Recognition of a PepSY-like domain by an antibody Fv

A protein surface rich in lysines and carboxylates poses a chemical problem: water already serves those groups well, and a binder must compensate for the hydration it strips away. The target here, a beta-lactamase-inhibitor-like PepSY-like domain-containing protein, presented such a surface, with nonpolar side chains scattered among the charges.

Target sequence: MKKVVLTIAIILGGLTAQAFTPAANQSKIIKIAQEEYKEIEVSKLPTAVTDAVQKDFAGAKISKAYVNEKGEYKLEISKDGAEKTLYADKDGNWIKKQ

Starting antibody Fv: VH: QVQLQESGPGLVAPSQSLSITCTVSGFSLTVYPVNWVRQPPGKGLEWLGMIFDEEYIDYNSALKSRLSISKDNSKSQVFLKMNSLHTDDTARYYCARQRLGLLDYWGQGTTVTVSS VL: DIVLTQSPASLSASVGETVTITCRASGNINGYLAWYQQKQGKSPQLLVYYANKLEDGVPSRFSGSGSGTQYSLKINSLQPDDFGSYYCQHLDDFPFTFGGGTKLEIK

Structure prediction before any mutation:
Amino acid sequence: MKKVVLTIAIILGGLTAQAFTPAANQSKIIKIAQEEYKEIEVSKLPTAVTDAVQKDFAGAKISKAYVNEKGEYKLEISKDGAEKTLYADKDGNWIKKQ
Amino acid sequence: QVQLQESGPGLVAPSQSLSITCTVSGFSLTVYPVNWVRQPPGKGLEWLGMIFDEEYIDYNSALKSRLSISKDNSKSQVFLKMNSLHTDDTARYYCARQRLGLLDYWGQGTTVTVSS
Amino acid sequence: DIVLTQSPASLSASVGETVTITCRASGNINGYLAWYQQKQGKSPQLLVYYANKLEDGVPSRFSGSGSGTQYSLKINSLQPDDFGSYYCQHLDDFPFTFGGGTKLEIK
């Protein structure tokens, strides 16, 4: 049985020694594209994300919002003149970013 | 698995300061706020404050002048300091993880007795 | 600040009974209410959030309800493991205050 589907298209890292150079580059490109954030209207944020800001950062206002292809959100918020960038998944869980 | 564990002094004299450490595992302090809640013997829960980072700390307004909350993300530790202790500060002190305003995981708590 | 008033302050019930505990808010909290269970000698645990949603692992015999200023926690078919104290907390506007608690004793 061939492992073509499992080795090249779906599995990232730690694979057997096959022709991985194109797959490794493609995997890096896919990761970069999935992390690219595109601006969206604040009104398009999931309720769970806006609730997370309201509940965890009382008094903060979301000035800009972005989403990537992984369904992760980037938020620019302000509170009392201080600005901060936060990241959340679609369920309102805060995400650690590099 | 998410865990929080408080460590405190046990017995403290009045007018002294209280320091409690909350050590967390299974989640990152850069991602979730942590709250402090206390419970005097036989009484209900009293919220003390919360920290997400140095710019986002909130305190119970009645206690704010005596409280300080800080954290060390690299050590996975959150710190509570309370100055000018009274016997009324005798309580079990909890730290808890916050998610969407909810306290979804709690430590076991540590008892602090303020007595001469 | 929103004040939460729980009633009753304590109650006793037999295994298999259904009990209801109430939490009244001093102002509209728009369904942003949580219920915590604290068993004797243990830390609190989240049971119900946003008035009527069960936290993962909570038995379905627990249910929350309510809106506006009036909320309830119902425990169907009470089990011995259910005794302890129950606290409501609102999550509408900061500060997120707790109710005074209800002690549930099993006969």

All structures and binding effects described here were computed, and none was measured. Each variant carried one swap and was compared with the running best, initially the starting design. The prefixes H: and L: mark the antibody's heavy and light chains, and unprefixed residues belong to the target. Numbering is sequential along each chain and follows no antibody convention.

1. The swap L:Y32E, in CDR-L1, sent computed binding down. It exchanged a broad aromatic ring for a flexible, negatively charged side chain. Neither the starting design nor the variant could be placed reliably on the target, so no particular contact could be blamed.

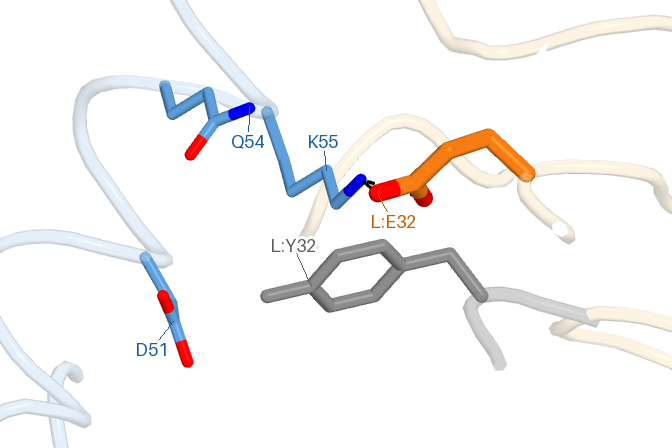
The swap L:Y32E is shown with target Asp51, Gln54 and Lys55; in these close-ups the old side chain is gray, the new one orange and the target's residues blue. Dashes in these pictures mark polar contacts in a single prediction; some don't hold up in repeat predictions, and the text doesn't count them.

2. With H:R99E, in CDR-H3, computed binding went down. Reversing a positive charge might have seemed suited to a target with so many lysines, but a carboxylate pays off mainly when it is held near a partner. The binding mode remained uncertain, and the arginine stayed.

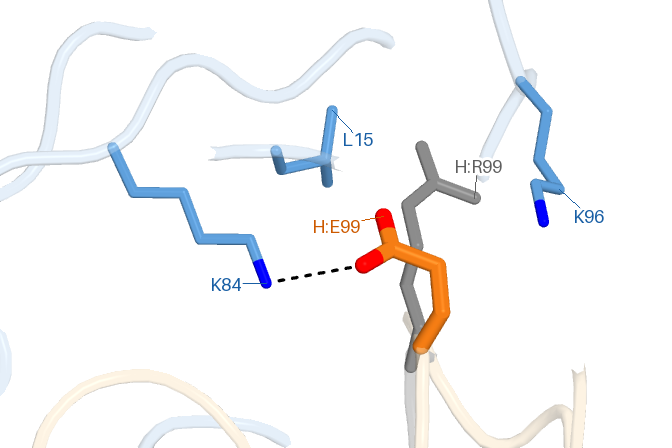
H:R99E is shown with target Leu15, Lys84 and Lys96, the two designs superposed.

3. Computed binding was about level after H:S28A in CDR-H1. This small swap removed only a hydroxyl group. It left the position of the antibody on the target unresolved, and the starting design remained the running best.

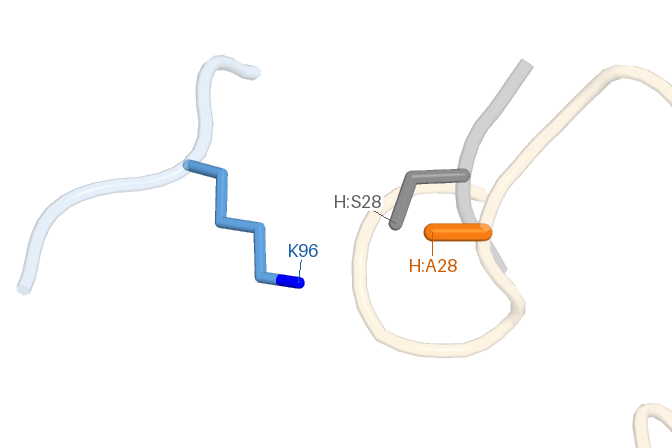
H:S28A is shown with target Lys96.

4. H:G101W put the largest side chain in place of the smallest in CDR-H3, and computed binding went down. Tryptophan offers much surface to bury, but it needs room and restricts the backbone more than glycine does. Without a dependable model of either complex, these possible costs could not be told apart.

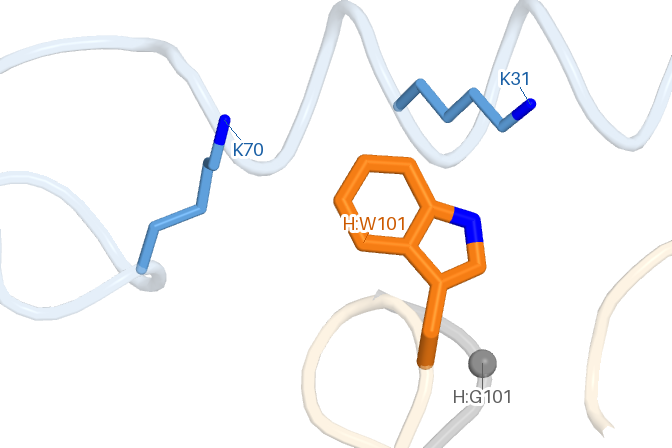
H:G101W is shown with target Lys31 and Lys70, the two designs superposed.

5. In CDR-H2, H:D58G brought computed binding down. The swap deleted a carboxylate and probably loosened the backbone. Again no trustworthy interface was available to explain the result, and the aspartate was retained.

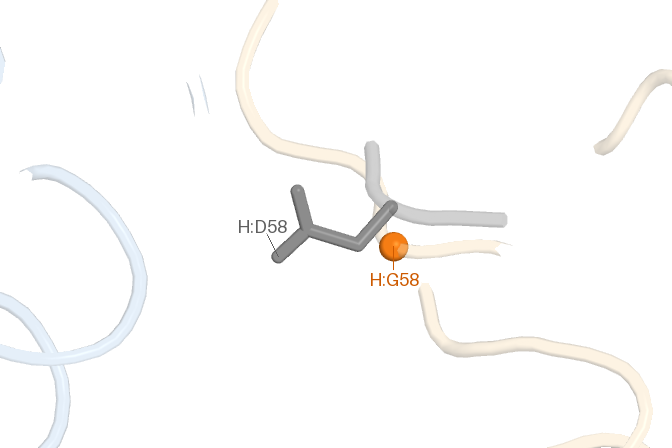
H:D58G is shown with the two designs superposed and no target residue near enough to draw.

6. After L:F94Y, in CDR-L3, computed binding went up sharply. The antibody now took a well-defined position, in which L:Tyr94 formed a hydrogen bond to the backbone of Asp56 and lay against Ala58, where a target helix gave way to a loop. Tyrosine differs from phenylalanine only by a hydroxyl, so this directional bond plausibly fixed the alignment of the two surfaces while the ring supplied nonpolar contact. The variant became the running best.

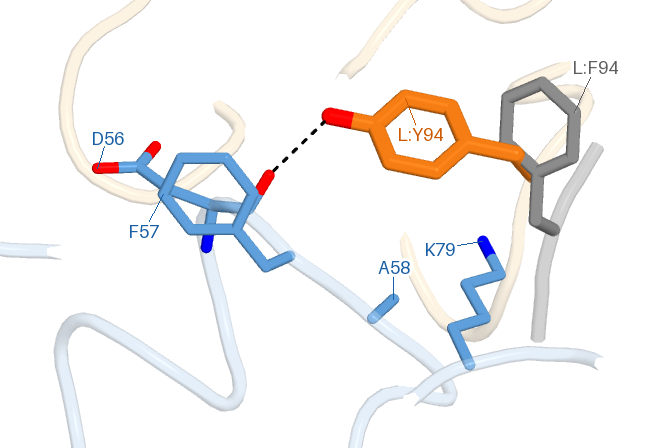
L:F94Y is shown with target Asp56, Phe57, Ala58 and Lys79, the two designs superposed.

7. L:Y50F, in CDR-L2, drove computed binding far down. L:Tyr50 had rested against Lys55 on the target helix, and without its hydroxyl the complex lost its defined arrangement. Phenylalanine should have been capable of similar packing, so that contact alone did not explain the loss. A polar ring edge may have mattered beside the charged lysine, and the tyrosine was kept.

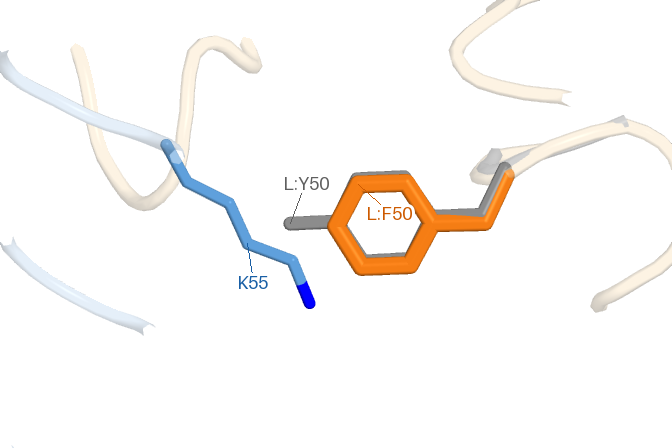
L:Y50F is shown with target Lys55, the two designs superposed.

8. Computed binding went up with L:D92Y in CDR-L3. Both the old aspartate and the new tyrosine merely grazed Ala58, so the local contacts gave no clear reason. Elsewhere, H:Tyr56 gained contact with Ile77 on a target strand. A small settling of the interface, or the removal of a charge from its rim, may have contributed. The swap joined L:F94Y in the running best.

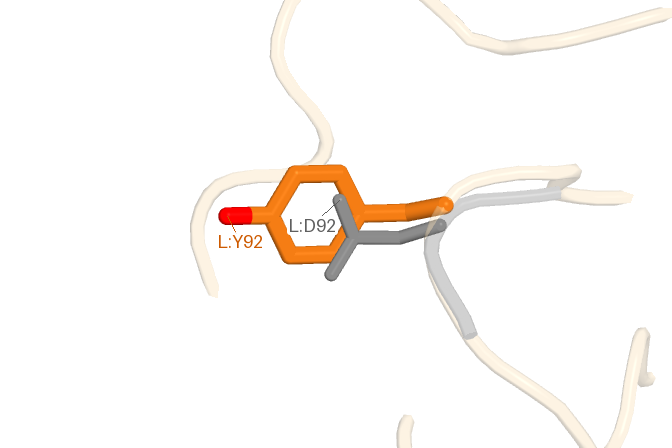
L:D92Y is shown with no target residue near enough to draw.

9. H:Y56F removed a hydroxyl from CDR-H2, and computed binding went up. The tyrosine had sat among Phe57, Ile77, Lys79 and Lys84. Phenylalanine kept these neighbours and also reached Leu86, although H:Val31 lost its contact with Ile95. Lysine has a long hydrocarbon stem beneath its charge, so this patch was probably oily enough to prefer a ring with no hydroxyl to dehydrate. The swap was carried forward into the running best.

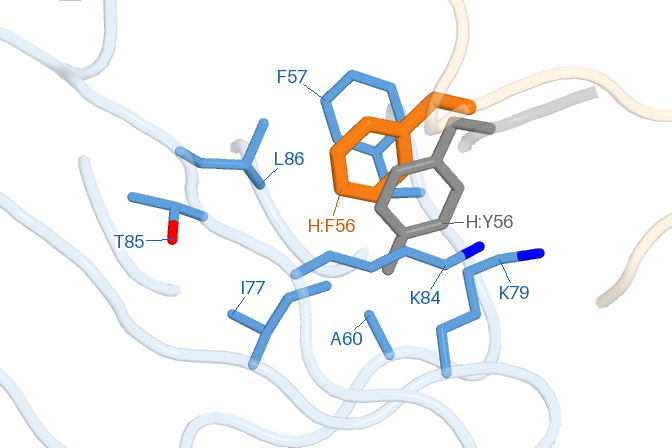
H:Y56F is shown with target Phe57, Ala60, Ile77, Lys79, Lys84, Thr85 and Leu86.

10. The CDR-L3 swap L:F96Y left computed binding essentially unchanged. The ring still met Ala58, and the new hydroxyl formed hydrogen bonds to the backbone of Lys55 and Ala58. Meanwhile, L:Tyr94 shifted its packing from Ala58 to Asp56. The new bonds may only have repaid the cost of burying a polar group and disturbing a neighbour. The running best kept phenylalanine.

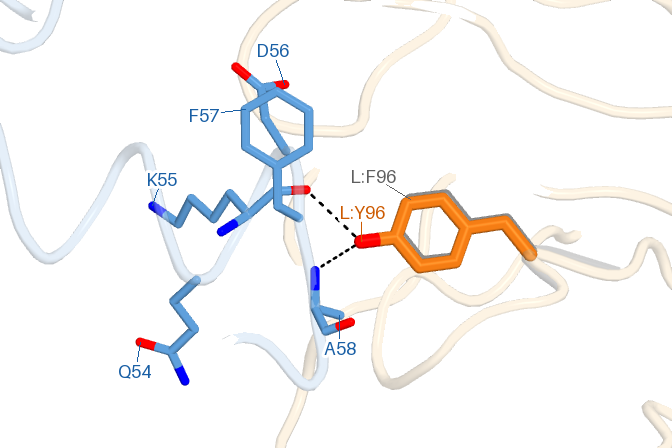
L:F96Y is shown with target Gln54, Lys55, Asp56, Phe57 and Ala58.

11. With L:Y50W, in CDR-L2, computed binding held roughly steady. Tryptophan lay against Lys55 as tyrosine had. Both rings carry a hydrogen-bond donor, which the poorly tolerated phenylalanine lacked, suggesting a preference for an aromatic side chain with some polarity. No hydrogen bond to the target was seen from either ring, however, so this remained a tentative reading. The swap was not adopted.

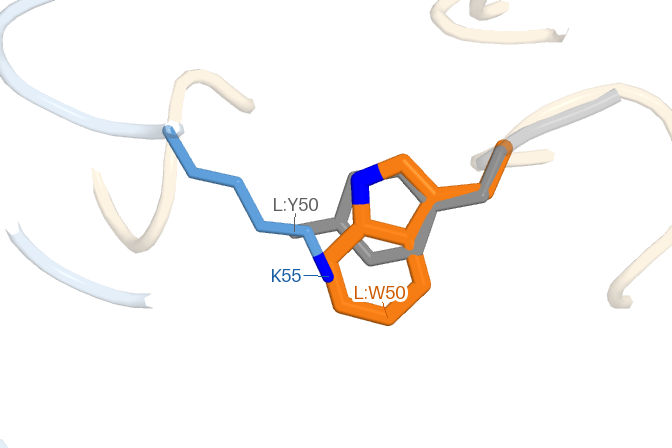
L:Y50W is shown with target Lys55.

12. H:T30Y, in CDR-H1, made no appreciable difference to computed binding. Threonine and tyrosine each leaned on Lys96, and the variant restored the contact between H:Val31 and Ile95. This position apparently had room for a larger side chain but offered little reward for one. The running best was unchanged.

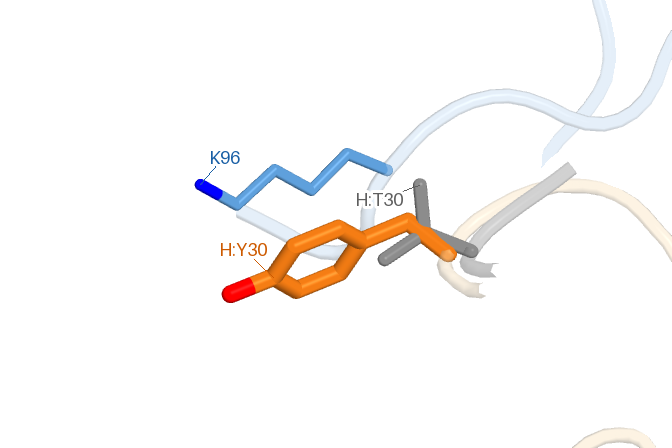
H:T30Y is shown with target Lys96.

13. Computed binding went down steeply with H:L100P in CDR-H3. The leucine side chain had covered Ala52 and Lys55 on the target helix, while its backbone formed a hydrogen bond to Asp56. The variant had no reliable placement. Proline lacks an amide hydrogen, has a shorter reach and constrains the loop, so it probably compromised the hydrogen bond and the packing together.

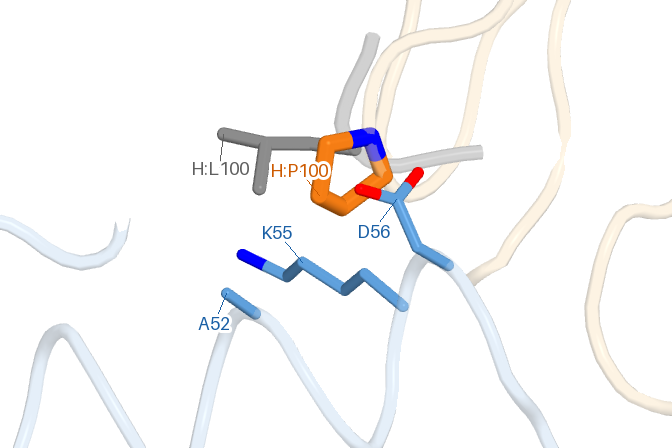
H:L100P is shown with target Ala52, Lys55 and Asp56, the two designs superposed.

14. At the adjacent CDR-H3 position, H:G101Y sent computed binding far down. The glycine backbone had formed hydrogen bonds with the backbone of Lys55 and with Asp56, whereas the variant gave no well-defined complex. Such a close approach of two main chains probably left little room for a ring, or required a conformation that glycine adopts most easily. Either reason would also fit the earlier decline with tryptophan.

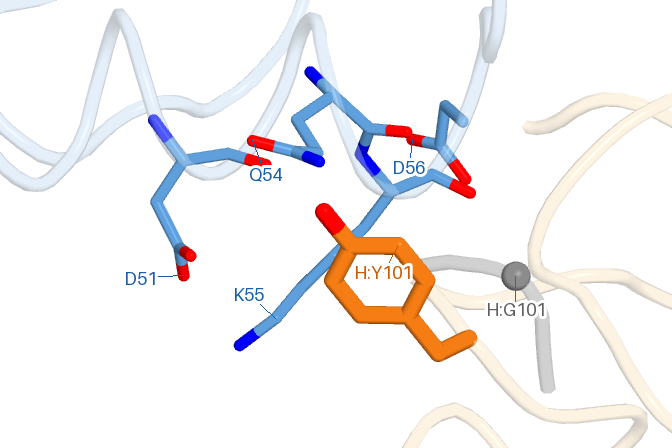
H:G101Y is shown with target Asp51, Gln54, Lys55 and Asp56, the two designs superposed.

15. H:F52E, in CDR-H2, took computed binding down by a wide margin. H:Phe52 had nestled against Phe57, Leu86 and Trp94, a hydrophobic cluster assembled from separate stretches of the target. With glutamate, the binding mode became uncertain. The likely cause was the loss of ring packing, combined with the cost of bringing a charge onto nonpolar surface.

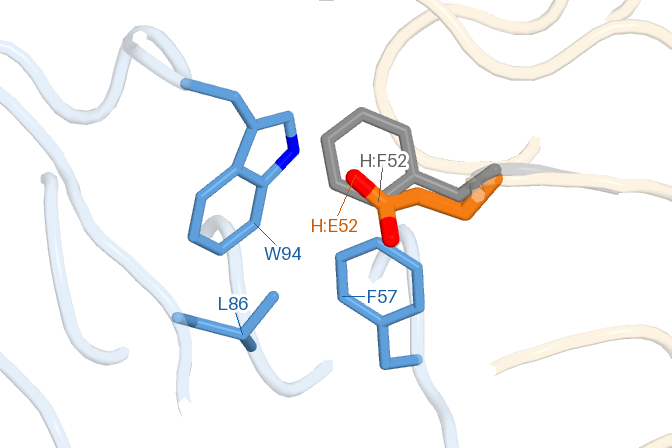
H:F52E is shown with target Phe57, Leu86 and Trp94, the two designs superposed.

16. When H:D53P was introduced into CDR-H2, computed binding went down heavily. The aspartate had formed a salt bridge with Lys97, and the variant could no longer be positioned with confidence. Proline removed the charge and may also have distorted the loop bearing H:Phe52 and H:Phe56. This swap alone could not separate the two effects.

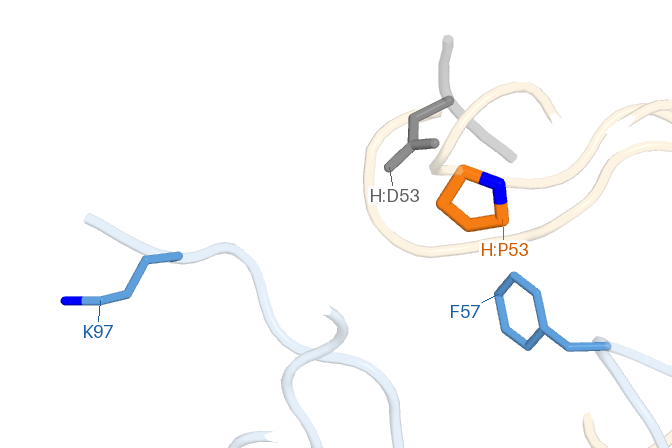
H:D53P is shown with target Phe57 and Lys97.

17. With H:F52L, in CDR-H2, computed binding went far down. Leucine preserved the nonpolar character of the position, yet the defined fit against Phe57, Leu86 and Trp94 gave way to an uncertain complex. Taken with the glutamate variant, this suggested that hydrophobicity was insufficient and that the cluster called for the reach and flat face of an aromatic ring. The phenylalanine stayed.

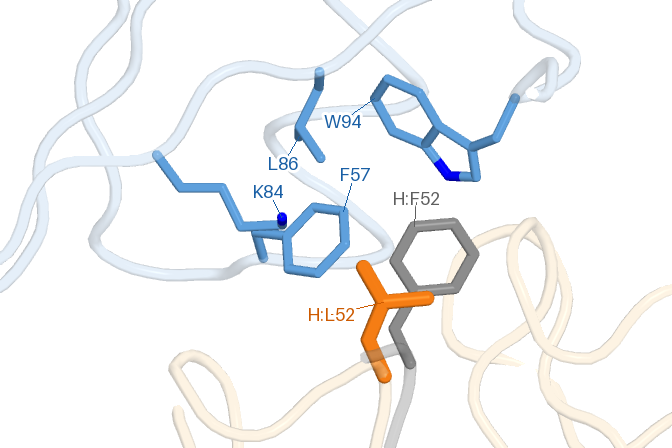
H:F52L is shown with target Phe57, Lys84, Leu86 and Trp94.

The best design overall was variant 9, which combined L:F94Y, L:D92Y and H:Y56F. Its computed binding was far above that of the starting design, and its interface was predicted with confidence.

Final design: VH: QVQLQESGPGLVAPSQSLSITCTVSGFSLTVYPVNWVRQPPGKGLEWLGMIFDEEFIDYNSALKSRLSISKDNSKSQVFLKMNSLHTDDTARYYCARQRLGLLDYWGQGTTVTVSS VL: DIVLTQSPASLSASVGETVTITCRASGNINGYLAWYQQKQGKSPQLLVYYANKLEDGVPSRFSGSGSGTQYSLKINSLQPDDFGSYYCQHLYDYPFTFGGGTKLEIK

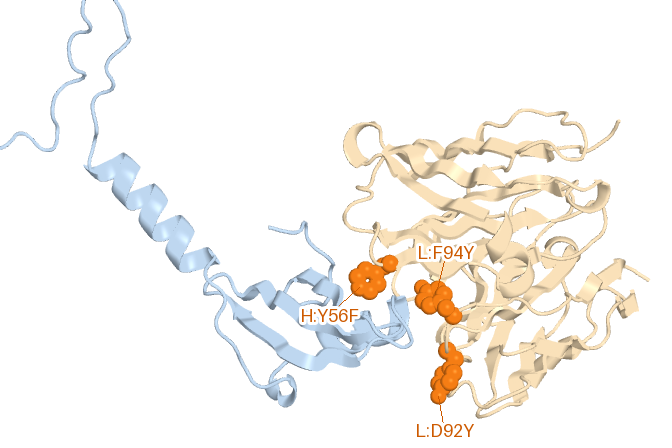
The whole final complex is shown with the target pale blue, the binder pale orange and the side chains that differ from the start as orange spheres.

The predictions favored a binder that engaged two adjoining regions. The first was the end of the target helix around Lys55 and Asp56, which called for well-placed hydrogen bonds. These came from H:Gln98, from the backbones of H:Leu100 and H:Gly101, and from L:Tyr94, whose introduction gave the largest computed gain. Light-chain rings surrounded them, with L:Tyr32 on Gln54, L:Phe96 on Ala58, and L:Tyr50, or a tryptophan in its place, on Lys55.

The second region was the nonpolar patch of Phe57, Ile77, Leu86 and Trp94. Here the predictions favored the plain aromatic rings of H:Phe52 and H:Phe56, accompanied by H:Met50. Carboxylates met the surrounding lysines, H:Asp53 and H:Glu55 pairing with Lys97 and H:Asp58 with Lys79, although H:Asp58 also lay near the like charge of Asp80. On the light-chain rim of the interface, L:Tyr92 was preferred to aspartate for reasons the contacts left unclear.

The predictions argued against proline in place of H:Asp53 or H:Leu100, bulky rings in place of H:Gly101, glutamate or leucine in place of H:Phe52, and phenylalanine in place of L:Tyr50. They favored choosing hydroxyl groups position by position: one raised computed binding where it reached the backbone of Asp56, another made hydrogen bonds nearby to no net effect, and a third was better omitted over the nonpolar patch.